The target is an AsnC family transcriptional regulator from Desulfovibrio.

Target sequence: MKTKIDATDVRIVEELRKNARITMKELGARVFLTGQAVKNRVERLEDMGILQRYTINVNCPVFGYKVHAVIRVQLRHGPADALKACCRKEGRRTIHCYRTTGDNLYFLDMYFLDMEALDAFLAEVEPLGSYELHVVLREAEDLAE

Starting binder sequence: HRSREEVEAEMRQVRRKYRELASQLRRKLRRTKDPRTRRRVRRMMRNLKEQLEEELREIRREQ

Predicted starting complex, target first:
Amino acid sequence: MKTKIDATDVRIVEELRKNARITMKELGARVFLTGQAVKNRVERLEDMGILQRYTINVNCPVFGYKVHAVIRVQLRHGPADALKACCRKEGRRTIHCYRTTGDNLYFLDMYFLDMEALDAFLAEVEPLGSYELHVVLREAEDLAE
Amino acid sequence: HRSREEVEAEMRQVRRKYRELASQLRRKLRRTKDPRTRRRVRRMMRNLKEQLEEELREIRREQ
Repeated sequence: MKTKIDATDVRIVEELRKNARITMKELGARVFLTGQAVKNRVERLEDMGILQRYTINVNCPVFGYKVHAVIRVQLRHGPADALKACCRKEGRRTIHCYRTTGDNLYFLDMYFLDMEALDAFLAEVEPLGSYELHVVLREAEDLAE
Repeated sequence: HRSREEVEAEMRQVRRKYRELASQLRRKLRRTKDPRTRRRVRRMMRNLKEQLEEELREIRREQ
């Protein structure tokens, strides 16, 4: 039997994308359900794996992480265990990491405490492969919202 | 469509961020004697300047 979601489920997901702290009462009002009915739908969506997890975005600069960079790394050899270890060291915070098509490519969205920390990271990556550094000087408009 | 004032404010913000980061790199270059590190820092300085120029061009296009 094919798993099915309906238009109300889609609206619930969209409201949660905007505000995951919305109360079930308010969510219900927006989708024309009681608080209990919408709660039941949310729990079903979680059980189905459609709602996978709730996370937050963190203002890393507040915690002293002043350097934001997107780094394309082409590893000479896989697997990426050594790169993963580099990303986890003190003064470094990984926001996202993607393995993409191409020749052993990883795209890292990272924050660093300062340029010293970024430089240390690049020094550790040099024996592992090549990299392209893109320092973020401004944030683009959030395309998802 | 963005106003001239909005574009200019964003450009000032980007330049301010660039100056902060470039200052850190210049300080590191003055204090570092290791040739490999000096080459990497100089490359980062060039890269950061190029990214600044590209970003300013993009912001102007939004006007």

Nothing here is measured; all structures and outcomes are computed predictions.

The first step makes Y18->L and Q24->S in the binder's first helix. With these edits, predicted affinity falls steeply. In the starting design, our baseline, Y18 only grazes target L137, while Q24 rests against target M115 and hydrogen-bonds to its backbone. The variant cannot be placed reliably on the target. Serine may be too short to reach that backbone, but either edit could be responsible.

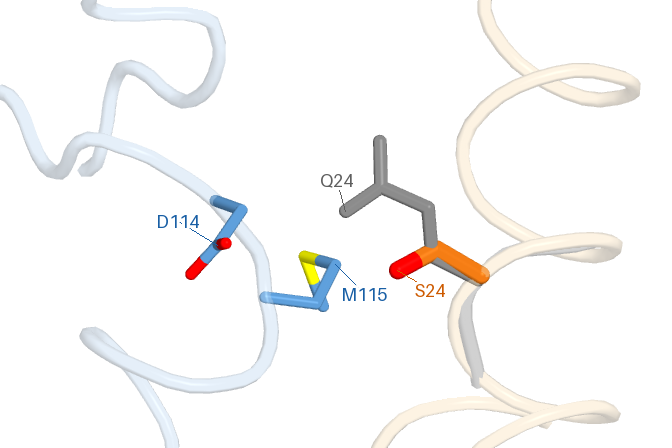
Q24->S near target D114 and M115, with the old side chain in gray, the new one in orange and target residues in blue. In every panel, a dashed line is a polar contact in that particular model; a bond that most other predictions lack is treated as absent in the text.

The next step pairs R2->N, in the binder's opening loop, with E10->A in the first helix. In this variant, modelled recognition of the target is about equal to the baseline's. N2 removes a positive charge from beside target R138, while A10 gives up a salt bridge to that same arginine. Binder L52 also loses contact with target L137. Relieving a repulsion may offset the lost attractions, and neither edit is kept.

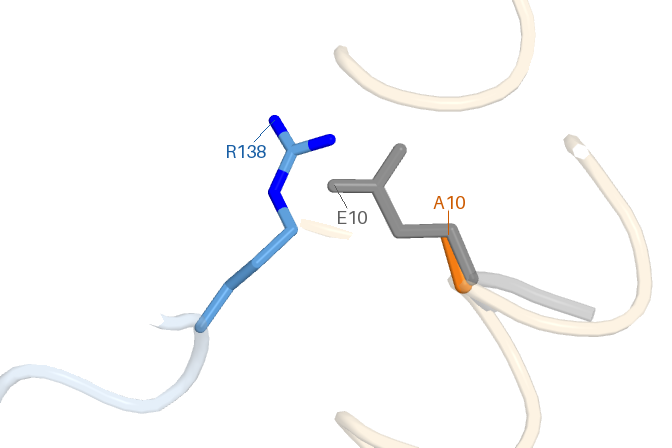
E10->A beside target R138.

E55->F and E58->K both alter the second helix. They are expected to leave the binder far less able to bind the target. E55 lies against target R138 and forms a salt bridge with it, whereas F55 hardly reaches it. K58 loses the faint contact E58 has there, and binder I59 and E62 let go of R138 too. Losing so much around one arginine plausibly explains the drop, and the baseline stands.

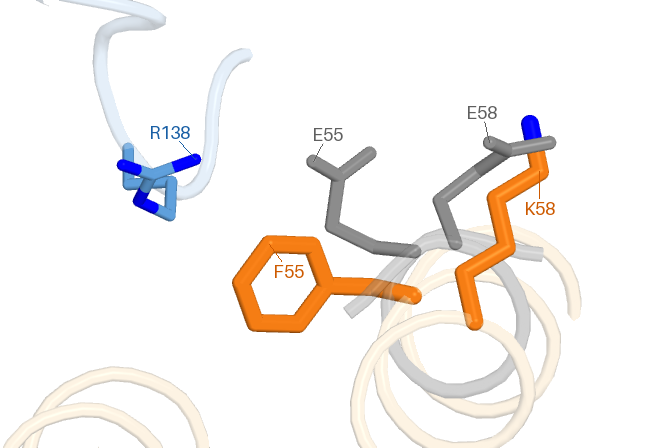
E55->F and E58->K with target R138.

Back in the first helix, the edits are K17->E and K28->R. Predicted binding holds about steady. Position 17 trades a hydrogen bond to the backbone of target K66 for contact with target L137. R28 reproduces the lysine's packing and salt bridges with target E116 and D119, suggesting that either positive side chain suits this acidic patch. The pair is not carried forward.

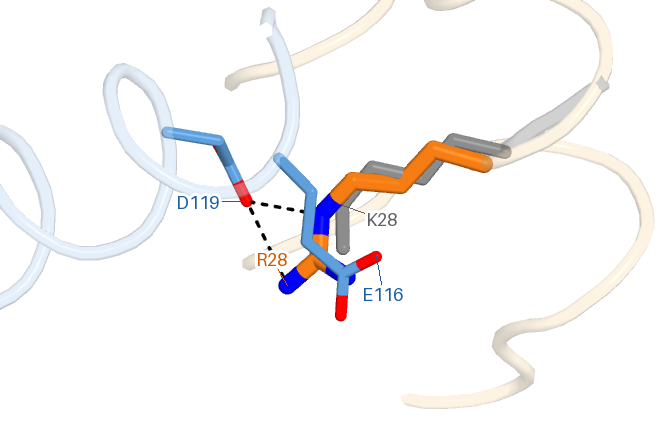
K28->R facing target E116 and D119.

Where K28->R is instead combined with L21->A, also in the first helix, computed affinity is roughly preserved. R28 again pairs with both acids, and A21 still meets target M115 despite being smaller than leucine. Binder K17 loses its bond to target K66, and binder Q51 its packing against target H134, at little apparent net cost. The starting design remains the baseline.

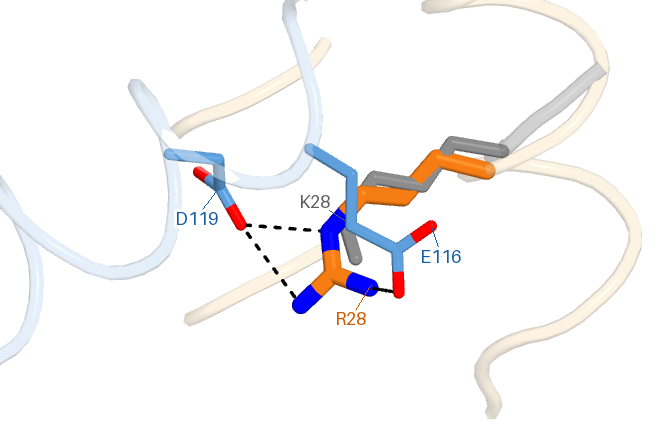
K28->R in this variant, with target E116 and D119.

R46->A and Q51->A shorten two side chains on the second helix. In this variant, predicted recognition of the target is improved over the baseline. Position 46 has no lasting target contact before or after. Q51 hydrogen-bonds to the backbone of target L133 and V135 and leans on H134, all along one stretch of strand, while A51 merely brushes target L137. Binder L52 also loses its contact with L137.

These losses do not explain the gain. Alanine favors helices, and a small side chain may let this helix settle against the strand, but the two edits cannot be told apart. Both enter the baseline.

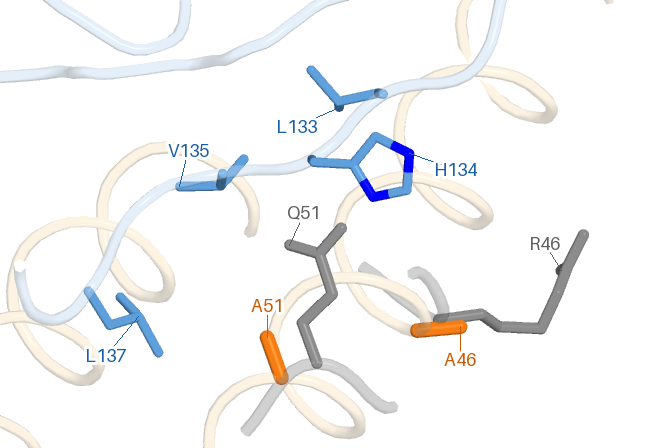
Q51->A and R46->A with target L133, H134, V135 and L137.

The following step edits both helices, with L21->Q and N47->A. The variant is predicted to be better able to bind the target. Where L21 touches only target M115, Q21 also meets V67 and hydrogen-bonds to the backbone of K66. A47 replaces a hydrogen bond to the backbone of target L133 with packing against that residue.

Nearby, binder K17 moves its backbone hydrogen bond from target K66 to L137, and both K17 and binder L48 now nestle against L137. The benefit may come from this wider rearrangement. Both edits join R46->A and Q51->A in the baseline.

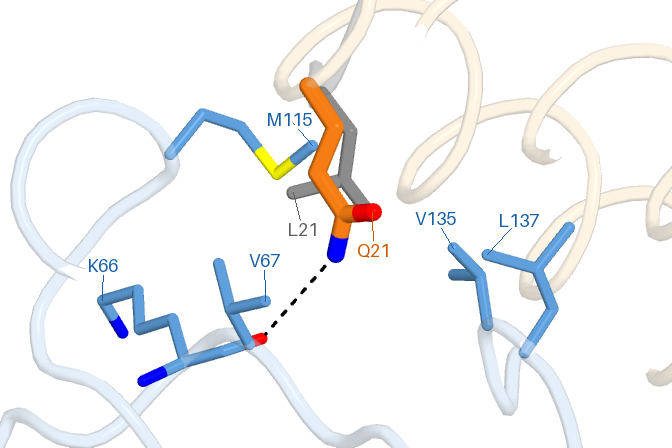
L21->Q among target K66, V67, M115, V135 and L137.

Next come Q24->R in the first helix and R40->K in the second. Modelled binding worsens sharply, and the baseline is retained. There, Q24 bonds to the backbone of target M115, while R40 forms salt bridges with target D119 and E126 and lies across L122 and A123. No dependable bound arrangement emerges for the variant. Arginine may crowd position 24, or lysine may fail to span two acids as arginine's broad charged tip can.

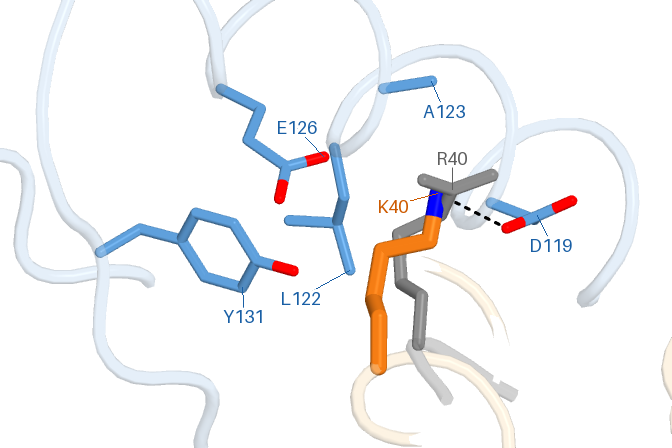
R40->K with target D119, L122, A123, E126 and Y131.

Where Q21->L and E55->A are made, one in each helix, predicted affinity stays about level. L21 keeps contact with target V67 and M115, but its side chain cannot hydrogen-bond to K66. A55 still touches target R138, and binder E58 takes over the salt bridge. Binder M44 gains contact with target M115, while binder K17 loses its bond to target L137 and binder L48 leaves target V135. These shifts may cancel out, and the baseline is unchanged.

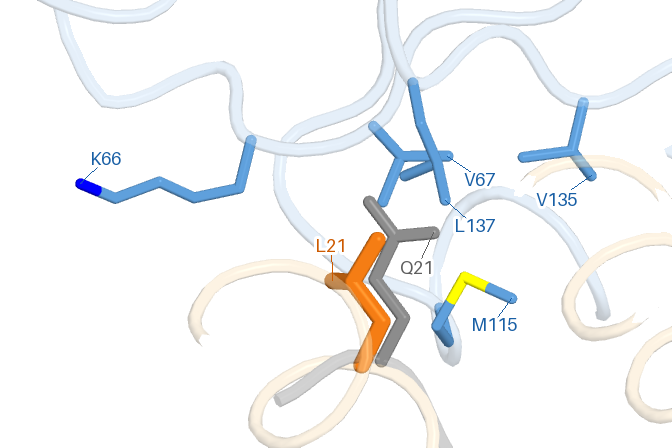
Q21->L among target K66, V67, M115, V135 and L137.

K28->E and R31->Y sit toward the end of the first helix. In this variant, computed recognition of the target is poorer than in the baseline. The salt bridges from K28 to target E116 and D119 disappear, and E28 puts a negative charge against D119. Y31 loses the light touch R31 has on E116. Repulsion at the acidic patch is a likely contributor, though it is not tested alone, and both edits are dropped.

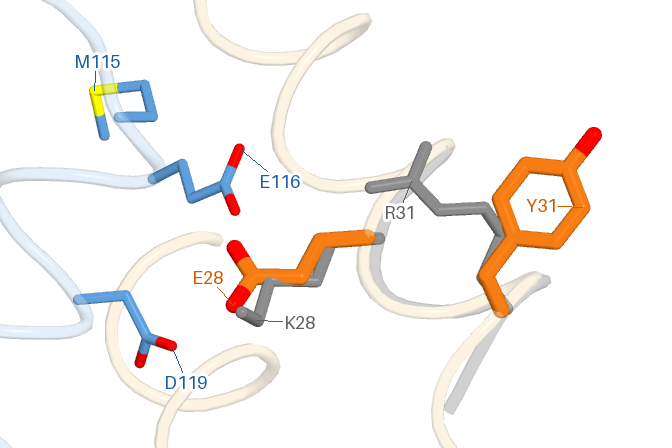
K28->E and R31->Y with target M115, E116 and D119.

Y18->S and L25->T put small polar residues into the first helix. They are expected to leave the binder less able to bind the target. S18 actually makes fuller contact with target L137 than the tyrosine does, but T25 scarcely reaches target M115, against which L25 sits snugly. Binder M44 picks up M115, while binder K28 and L48 lose packing with target D119 and L137, respectively. Thinner hydrophobic cover may be the cost, and the pair is set aside.

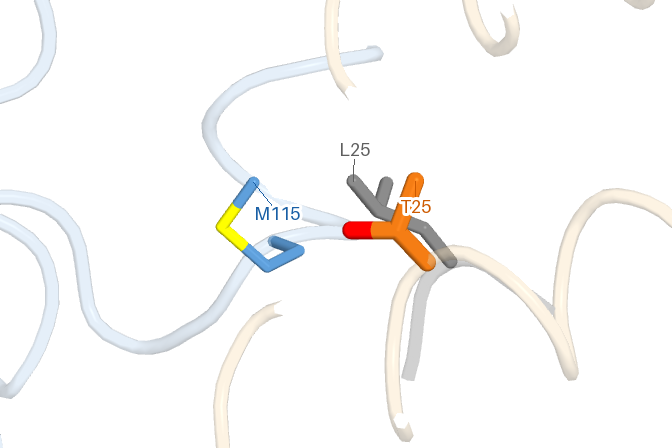
L25->T beside target M115.

On the second helix, the next edits are A51->Y and E58->D. Predicted binding worsens greatly. In the current baseline, A51 fits against target V135 and L137, and E58 only skims target R138. The variant's placement is too uncertain to read contacts from. A tyrosine ring probably lacks room where a methyl group fits, although D58 may contribute. Neither edit is kept.

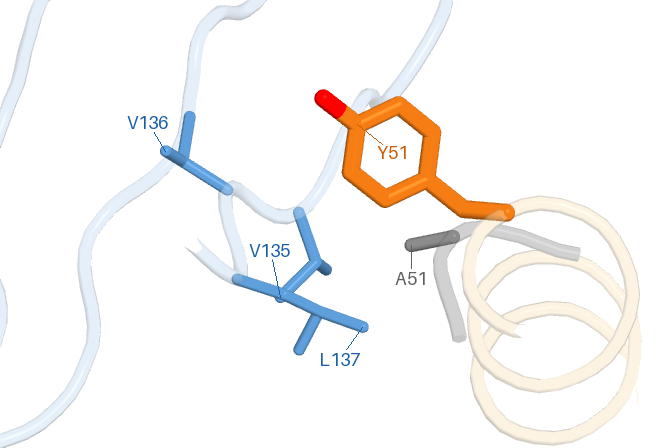
A51->Y with target V135, V136 and L137.

Where A51->K and E58->K are made at the same positions, modelled affinity declines. K51 touches target L137 but loses alanine's contact with V135, while position 58 remains at the fringe of target R138. Binder A47 also parts from target L133, and binder K17 loses its bond to the L137 backbone. This is consistent with a long side chain at 51 disturbing the fit along the strand. The baseline stays.

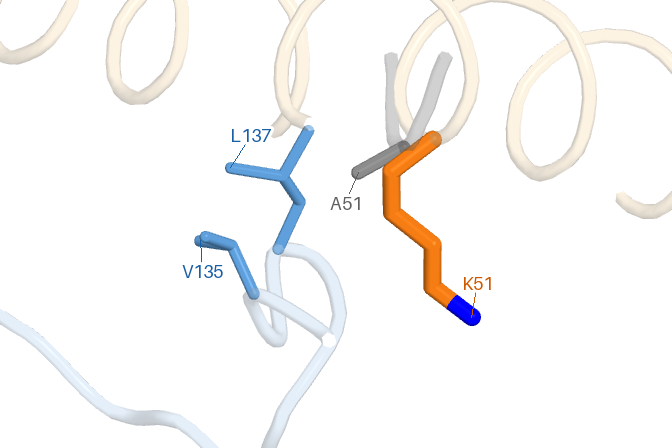
A51->K beside target V135 and L137.

Another step combines E55->T with E58->K on the second helix. In this variant, predicted recognition of the target is improved over the baseline. T55 stays against target R138 without the glutamate's salt bridge, and K58, like E58, makes only glancing contact. Binder E10 stops packing against R138 but keeps its salt bridge.

The contacts offer no clear reason for the gain. Since E58->K also appears in two variants that fare worse, its partner edit or the surrounding sequence seems to matter. Both edits are carried forward.

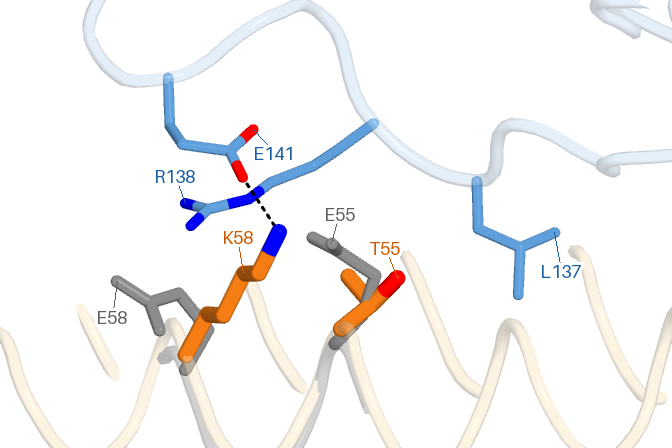
E55->T and E58->K with target L137, R138 and E141.

M44->F and L48->Y bring aromatic rings to the middle of the second helix. The variant is predicted to be far less able to bind the target. In the baseline, M44 nests among target L118, D119, L122 and L133, and L48 covers target V135 and L137. With the rings, no trustworthy complex is found. One or both may be too bulky for a surface that accommodates methionine and leucine, and the edits are discarded.

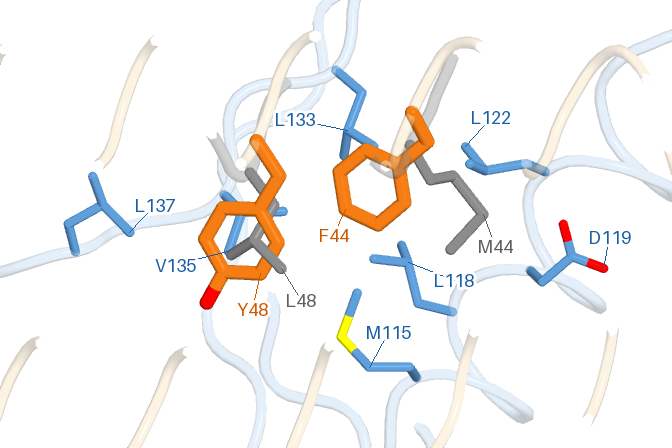
M44->F and L48->Y with target M115, L118, D119, L122, L133, V135 and L137.

E10->Y in the first helix is then paired with T37->I in the second. Computed binding weakens. Y10 replaces the salt bridge to target R138 with a marginal contact, and I37 loses threonine's faint touch on target D119. The missing charge pair is a plausible cause, although E10->A is tolerated earlier, when the positive charge of binder R2 is removed with it. The baseline is retained.

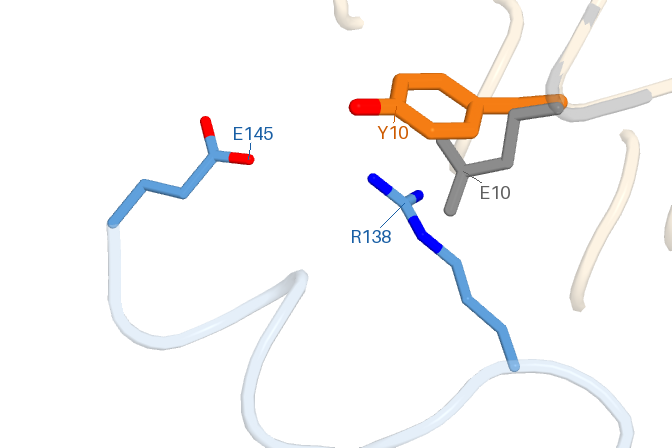
E10->Y with target R138 and E145.

The best design overall carries L21->Q, R46->A, N47->A, Q51->A, E55->T and E58->K. It is predicted to bind far better than the starting design, and its interface is modelled with confidence.

Final binder sequence: HRSREEVEAEMRQVRRKYREQASQLRRKLRRTKDPRTRRRVRRMMAALKEALEETLRKIRREQ

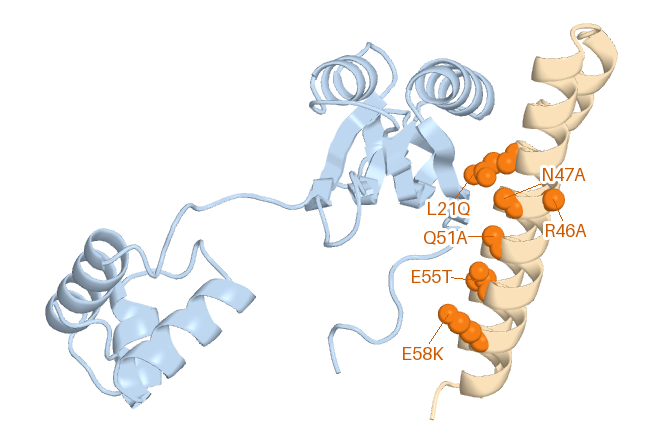
The whole final complex, with the target in pale blue, the binder in pale orange and side chains that differ from the start as orange spheres.

For this target, the predictions favor a close-fitting hydrophobic center flanked by polar and charged contacts. Because every step changes two residues, the preferences at single positions are inferences. In the center, binder L25, M44 and L48 supply nonaromatic, nonpolar side chains for target M115, L118, L122, L133, V135 and L137. Alanines at binder 47 and 51 suit the target strand, even at the price of backbone hydrogen bonds. On the first helix, long polar side chains at K17, Q21 and Q24 reach the target backbone at L137, K66 and M115, respectively, though positions 17 and 21 tolerate alternatives.

The target's acidic E116, D119 and E126 are best met by positive residues: lysine or arginine at binder 28, and arginine at 40. Around target R138, the favored arrangement keeps binder E10 and E62 for salt bridges, with I59 and a compact residue such as threonine at 55 for packing. The predictions argue against aromatic rings at binder 44, 48, 51 and 55, long side chains at 51, a negative charge at 28, a small polar residue at 25, and replacing Q24 with serine or arginine.